The target was the nitrogen fixation protein NifU from Mycoplasmatota, possibly a single domain of it, and the binder was a 79-residue minibinder.

Target sequence: MHFNQNEAREIVMKHYMNPENKKNLNEATDTQSFFSTSCADKLVLKRKWKGDLLDEVSFDGHGCAIFLASTDIFLNLIKNKNKDEIARIKEIYTKFVKQENLTEEEISSLGELWVFFNVKTHLNRVNCALLISESILK

Starting binder sequence: NKLREKIKERGFEYIKAYLNYFNDDLPDEEKEAIINEVIEAFLNGKEISAENMSPRVKKVKKDLRVLKLILEKTVKQLQ

The site considered here lay mostly on helices. It comprised the target's stretch from Asn6 to the loop residue Asn18, which mixes charged and nonpolar side chains, together with Ala65, Ile66 and Arg125. All structures and outcomes were computed, with a model judging each interface, and none was measured. The starting binder could not be placed on the target with confidence. Each step applied one or more swaps to the best design so far and was compared with it.

## Step 1: Y14L+K62V

Y14L+K62V was disfavored by the calculation. The swaps put aliphatic side chains in place of an aromatic ring on the binder's first helix and a positive charge on its third. Neither design had a reliable pose, so no contacts could explain the result.

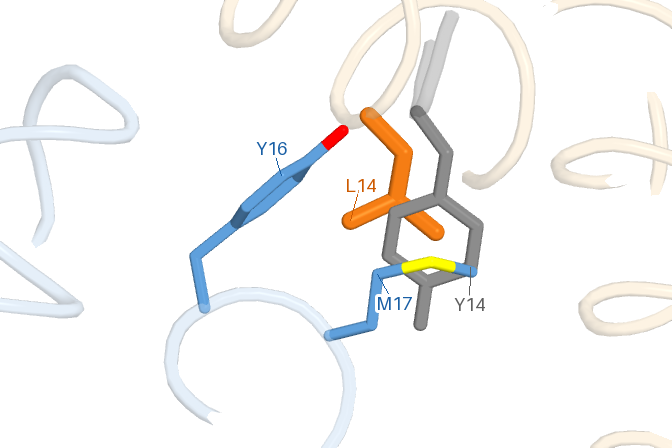
Y14L with target Tyr16 and Met17, showing the old side chain in gray, the new one in orange and target residues in blue. In every panel, a dashed line is a polar contact in that particular model; the text counts only contacts that most of the models share.

## Step 2: Y21R

With Y21R, the design was expected to be a weaker binder. A long, positively charged side chain replaced the binder's Tyr21 on the first helix, but the placement remained too uncertain to suggest a cause.

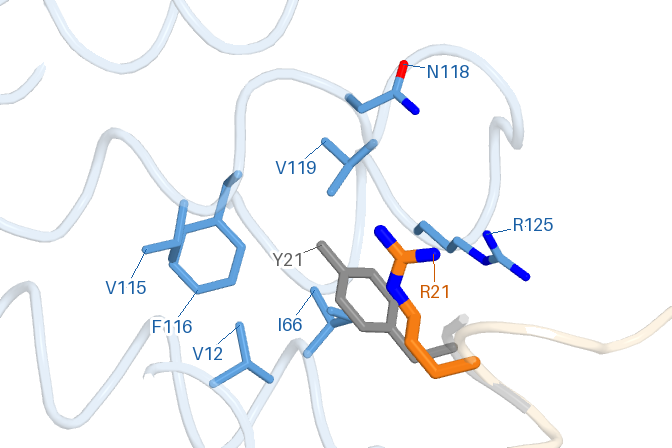
Y21R with target residues including Val12, Ile66, Phe116 and Arg125.

## Step 3: N20R+T74A

N20R+T74A left the prediction about level. It added a charge to the binder's first helix and trimmed a side chain on the third, without settling the pose. The starting sequence remained the best design so far.

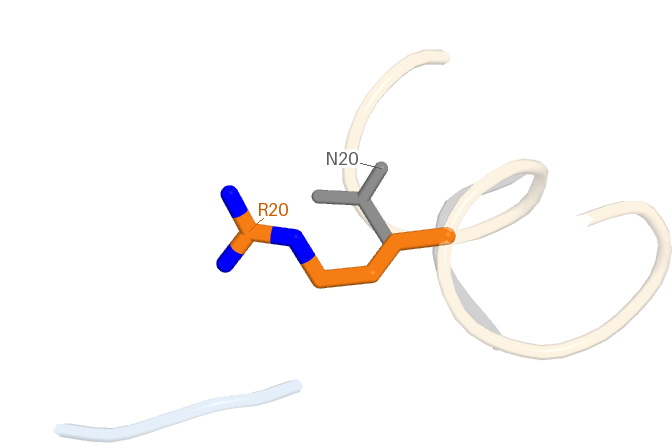
N20R, with no target residue near enough to be drawn.

## Step 4: Y14I+R65E

The calculation disfavored Y14I+R65E. The binder's Tyr14 became a branched aliphatic residue, and the charge at position 65 on its third helix was reversed. With no dependable pose, neither swap could be singled out.

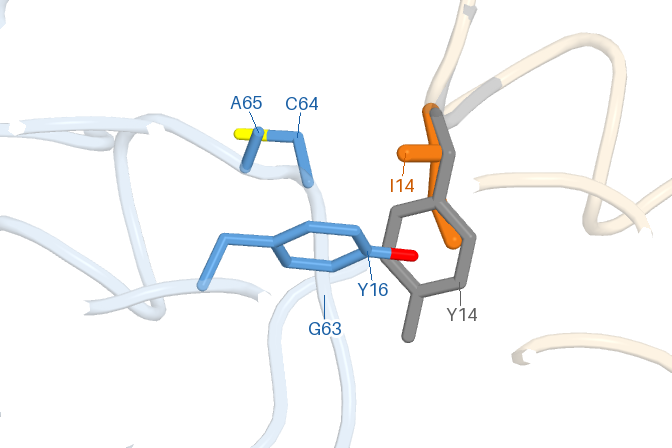
Y14I with target Tyr16, Gly63, Cys64 and Ala65, with the old binder laid onto the new pose.

## Step 5: D63F

D63F was expected to give a weaker binder. It exchanged a small acidic side chain on the binder's third helix for a large hydrophobic ring. The complex stayed uncertain and offered no explanation.

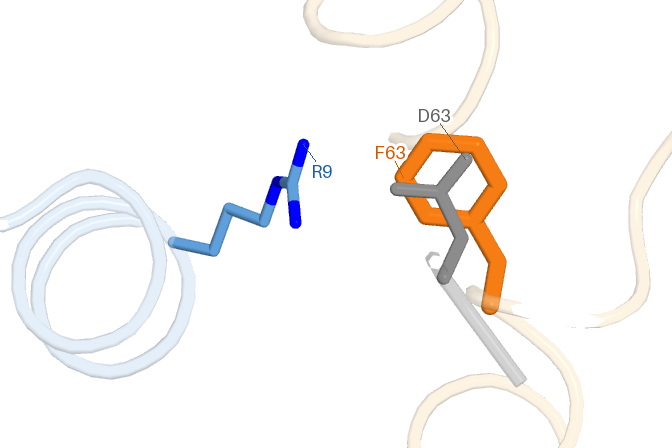
D63F with target Arg9.

## Step 6: Y14M+Y21W

Y14M+Y21W was disfavored. Two tyrosines on the binder's first helix gave way to a flexible methionine and a bulkier tryptophan, and again no trustworthy contacts emerged.

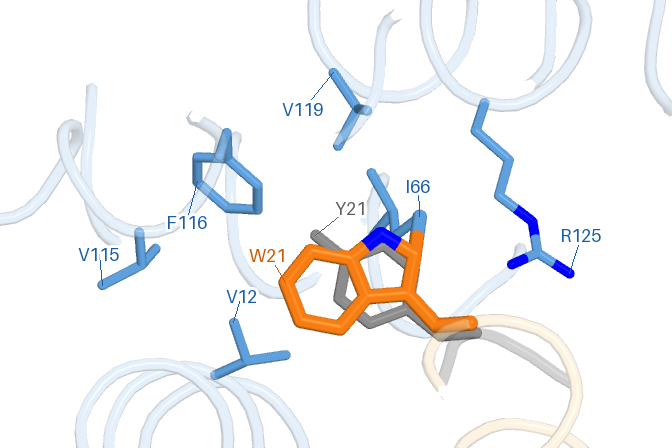
Y21W with target residues including Val12, Ile66, Phe116 and Arg125.

## Step 7: Y18K

Y18K produced a design expected to be a weaker binder. Lysine replaced another of the binder's first-helix aromatic rings, and the model still could not place the binder reliably. None of the swaps up to this point was kept.

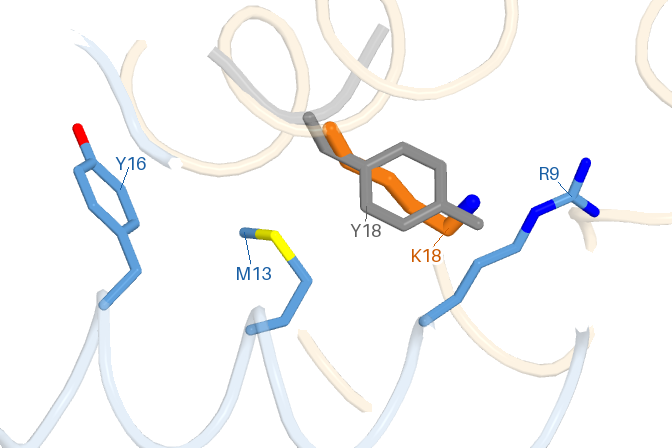
Y18K with target Arg9, Met13 and Tyr16.

## Step 8: L69F

L69F was strongly favored by the calculation. The binder now took up a confident pose, in which Phe69 on its third helix rested against the target's Glu10. Although glutamate ends in a charge, its methylene groups offer a nonpolar surface, and a broad ring may have covered it better than leucine could. That contact alone hardly explained so large a gain, which probably reflected the whole interface settling into place. This became the best design so far.

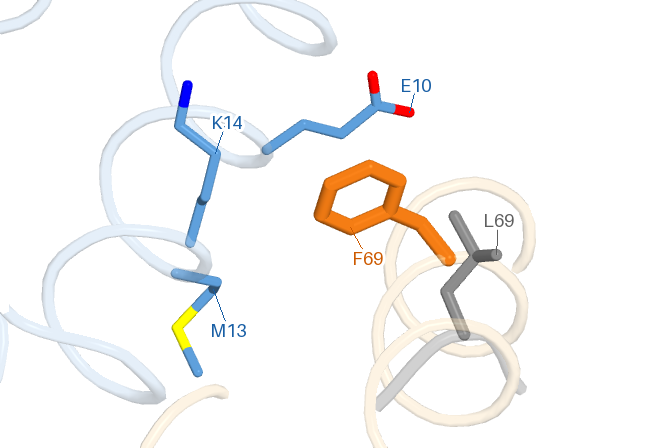
L69F with target Glu10, Met13 and Lys14.

## Step 9: F22Y

F22Y made little difference to the calculation. On the binder's first helix, Phe22 had touched the target's Arg9, Val12 and Ile66, whereas tyrosine kept only Arg9. The binder's neighboring Tyr21 gained contact with target His122, but lost its contact with Cys64 and its backbone hydrogen bond to Arg125. The added hydroxyl seemed to rearrange this patch without net benefit, and Phe22 stayed.

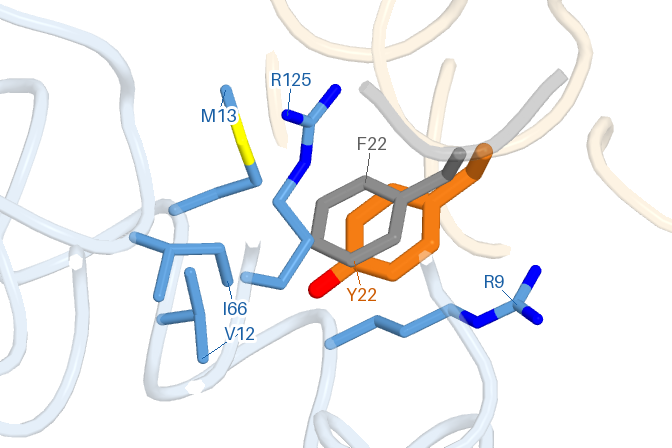
F22Y with target Arg9, Val12, Met13, Ile66 and Arg125.

## Step 10: R65H

With R65H, a weaker binder was expected. The binder's Arg65 had lain against target Asn6 and formed a salt bridge with Glu10, while histidine made only a hydrogen bond to Glu10. Being shorter and mostly uncharged, histidine probably could not supply the reach and charge pairing of arginine, which was retained.

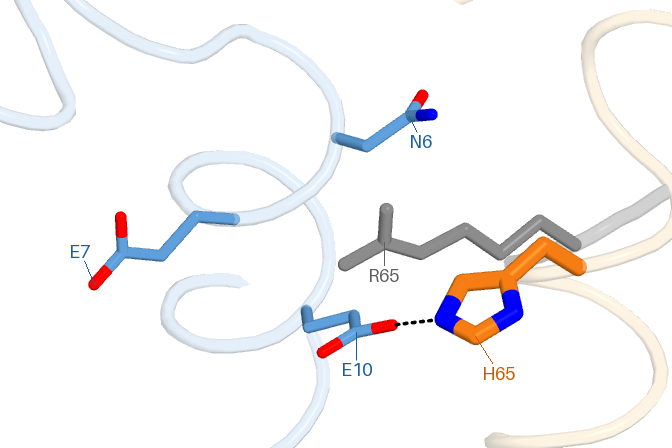
R65H with target Asn6, Glu7 and Glu10.

## Step 11: K73M+Q77I

K73M+Q77I was expected to make a stronger binder. Both positions lay toward the end of the binder's third helix. Lys73 had only grazed the target's Met17, whereas methionine nestled against both Met17 and Lys14. Gln77 had formed hydrogen bonds with the backbone of target Met17 and with Asn18, and isoleucine replaced these with packing against the same residues.

Nonpolar cover around Met17 apparently outweighed the lost hydrogen bonds, and removing a positive charge near target Lys14 may also have helped. The gain could not be divided between the swaps, and both were carried forward.

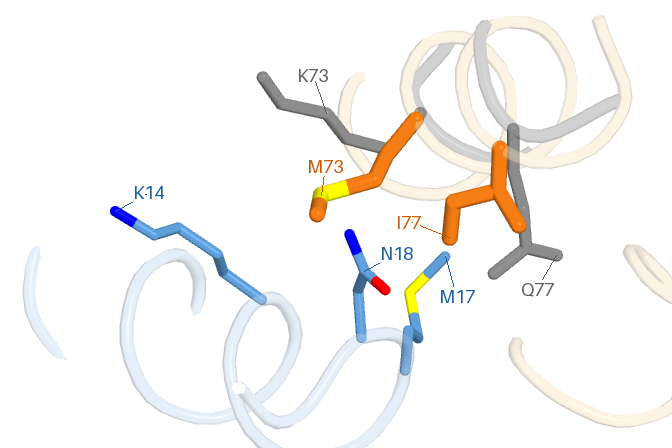
K73M+Q77I with target Lys14, Met17 and Asn18.

## Step 12: F69R+M73Y

The calculation heavily disfavored F69R+M73Y. The binder's Phe69 had packed against target Glu10, and its Met73 against Lys14 and Met17, but the variant had no reliable pose at all. Arginine might in principle have paired with Glu10, yet no such pairing could be established. Losing the ring at 69, stiffening and enlarging the side chain at 73, or both could have been responsible. The pair was discarded.

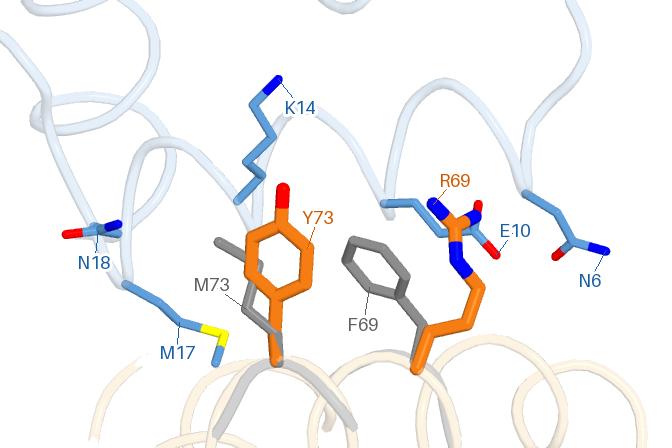
F69R+M73Y with target Asn6, Glu10, Lys14, Met17 and Asn18, with the variant laid onto the earlier design's pose.

## Step 13: M73D

M73D was expected to yield a weaker binder. The pose changed, and in place of methionine's contacts with target Lys14 and Met17, the aspartate merely brushed Tyr16. A short, charged side chain was probably a poor cover for Met17, even with a lysine nearby as a possible partner. The binder kept Met73.

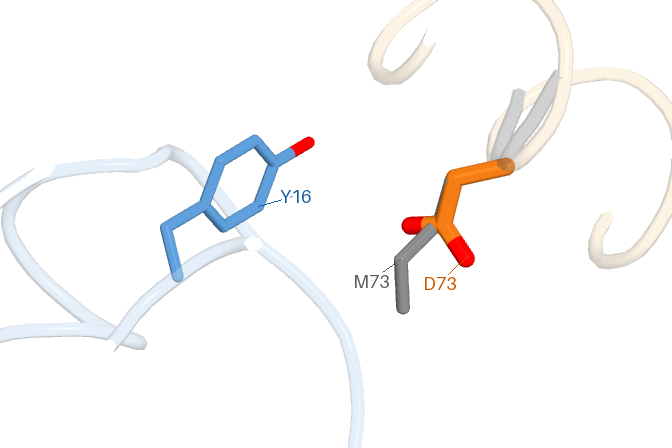
M73D with target Tyr16, with the old binder laid onto the new pose.

## Step 14: Y21A

Y21A was favored by the calculation. The binder's Tyr21 had packed against the target's Cys64, Ile66 and Arg125. Alanine kept the Ile66 contact and the backbone hydrogen bond to Arg125, and the binder's Asn20 gained its own backbone hydrogen bond to that arginine. Farther off, binder Ile77 lost touch with target Asn18.

A smaller side chain may have let the first helix's backbone approach Arg125 more comfortably. This was consistent with the poorer results for arginine and tryptophan here, although those lacked reliable poses and tryptophan came with a second swap. The Ala21 variant became the best design so far.

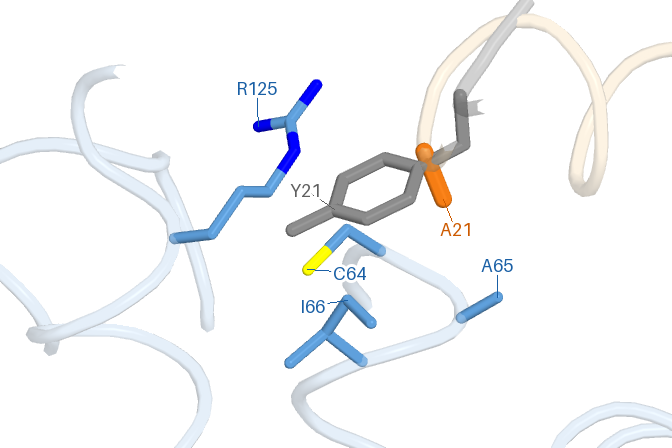
Y21A with target Cys64, Ala65, Ile66 and Arg125.

## Step 15: A21P+F69S

A21P+F69S was expected to be a much weaker binder. Proline touched target Ile66 and Arg125 but lacked alanine's backbone hydrogen bond, and the binder's Phe22 lost contact with target Val12. Serine at 69 gave up the packing against Glu10 and only skimmed Met13. Proline tends to distort helices and serine offers little nonpolar surface, so either could have done the damage. Neither was kept.

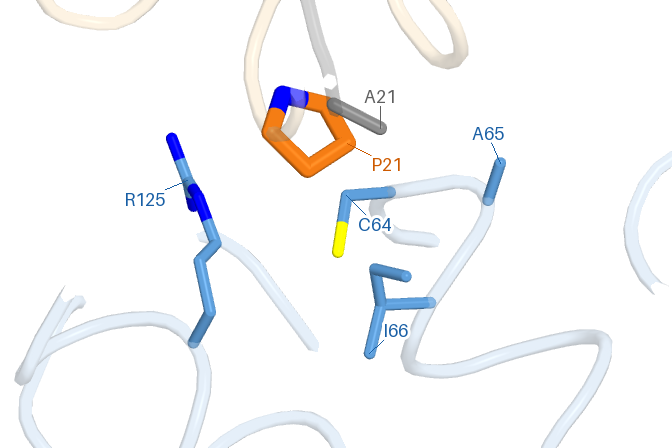
A21P with target Cys64, Ala65, Ile66 and Arg125.

## Step 16: F22Y+M73Q

F22Y+M73Q was neither favored nor disfavored. The binder's Tyr22 held on to target Arg9 and Ile66 but not Val12, and its Gln73 kept Met17 but not Lys14. Since F22Y had been neutral earlier, glutamine seemed tolerable at 73, perhaps because it is uncharged and flexible like methionine. The best design so far was unchanged.

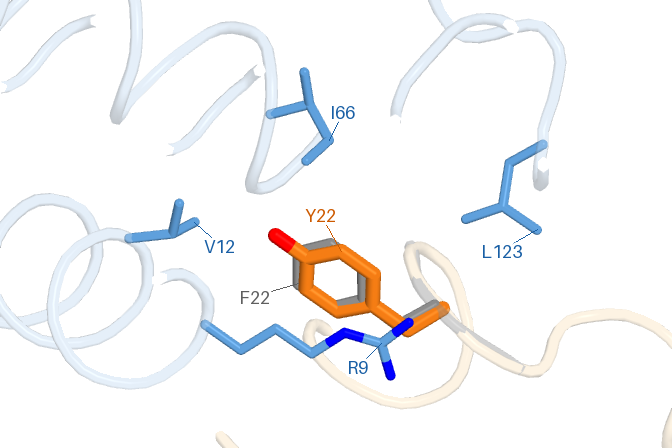
F22Y with target Arg9, Val12, Ile66 and Leu123.

## Step 17: F22M

F22M was expected to bind about as well as the best design so far. Methionine preserved phenylalanine's contacts with target Arg9, Val12 and Ile66 and also reached Leu123, while the binder's Ala21 lost contact with Ile66. The position evidently did not require a ring, but the swap brought no gain and was not adopted.

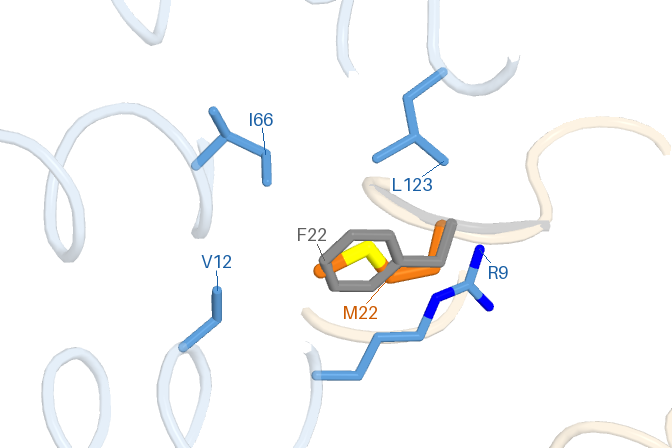
F22M with target Arg9, Val12, Ile66 and Leu123.

## The final design

The best design overall came from step 14 and carried Y21A+L69F+K73M+Q77I. It had a confident predicted interface and was expected to be a far stronger binder than the start.

Final binder sequence: NKLREKIKERGFEYIKAYLNAFNDDLPDEEKEAIINEVIEAFLNGKEISAENMSPRVKKVKKDLRVLKFILEMTVKILQ

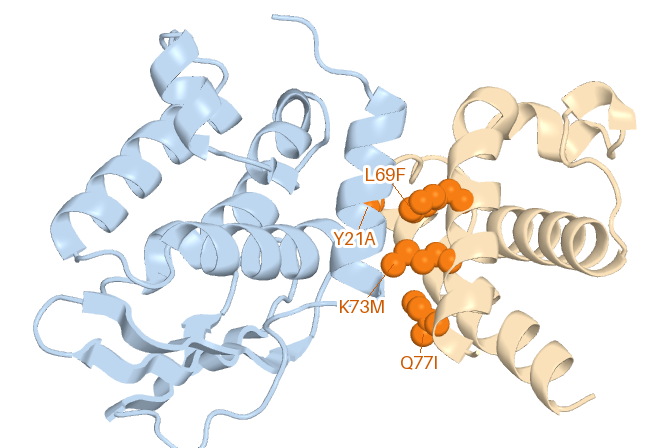
The whole final complex, with the target in pale blue, the binder in pale orange and the side chains that differ from the start as orange spheres.

## What the target wanted

The predictions favored a binder that laid its first and third helices against the target's Asn6 to Met17 stretch. On the third helix, they favored phenylalanine at 69 against target Glu10, the swap behind the large gain, and arginine at 65 to pair with the same glutamate. They also favored nonpolar cover for target Met17, supplied jointly by binder Met73 and Ile77, with glutamine apparently acceptable at 73.

On the first helix, the calculation preferred a small alanine at 21, beside target Ile66, with the backbone at 20 and 21 hydrogen bonding to Arg125. Position 22 accepted phenylalanine, tyrosine or methionine against target Arg9 and its nonpolar neighbors.

Several unchanged binder residues completed the modelled interface. Tyr14 and Ala17 met target Tyr16, with Tyr14 also touching Met17. Tyr18 hydrogen bonded to target Arg9 and packed against it and Met13, while Asp63 formed a salt bridge with Arg9. Val66 lay against target Asn6, Arg9 and Glu10, and Ile70 against Met13 and Met17. These contacts suggested why swaps at 14, 18 and 63 had fared poorly, although those were tried before any reliable pose existed.

The predictions argued against histidine at binder position 65, aspartate at 73 and bulky side chains at 21. The largest losses came with F69R+M73Y and A21P+F69S, both of which removed the ring at 69, though neither isolated its effect.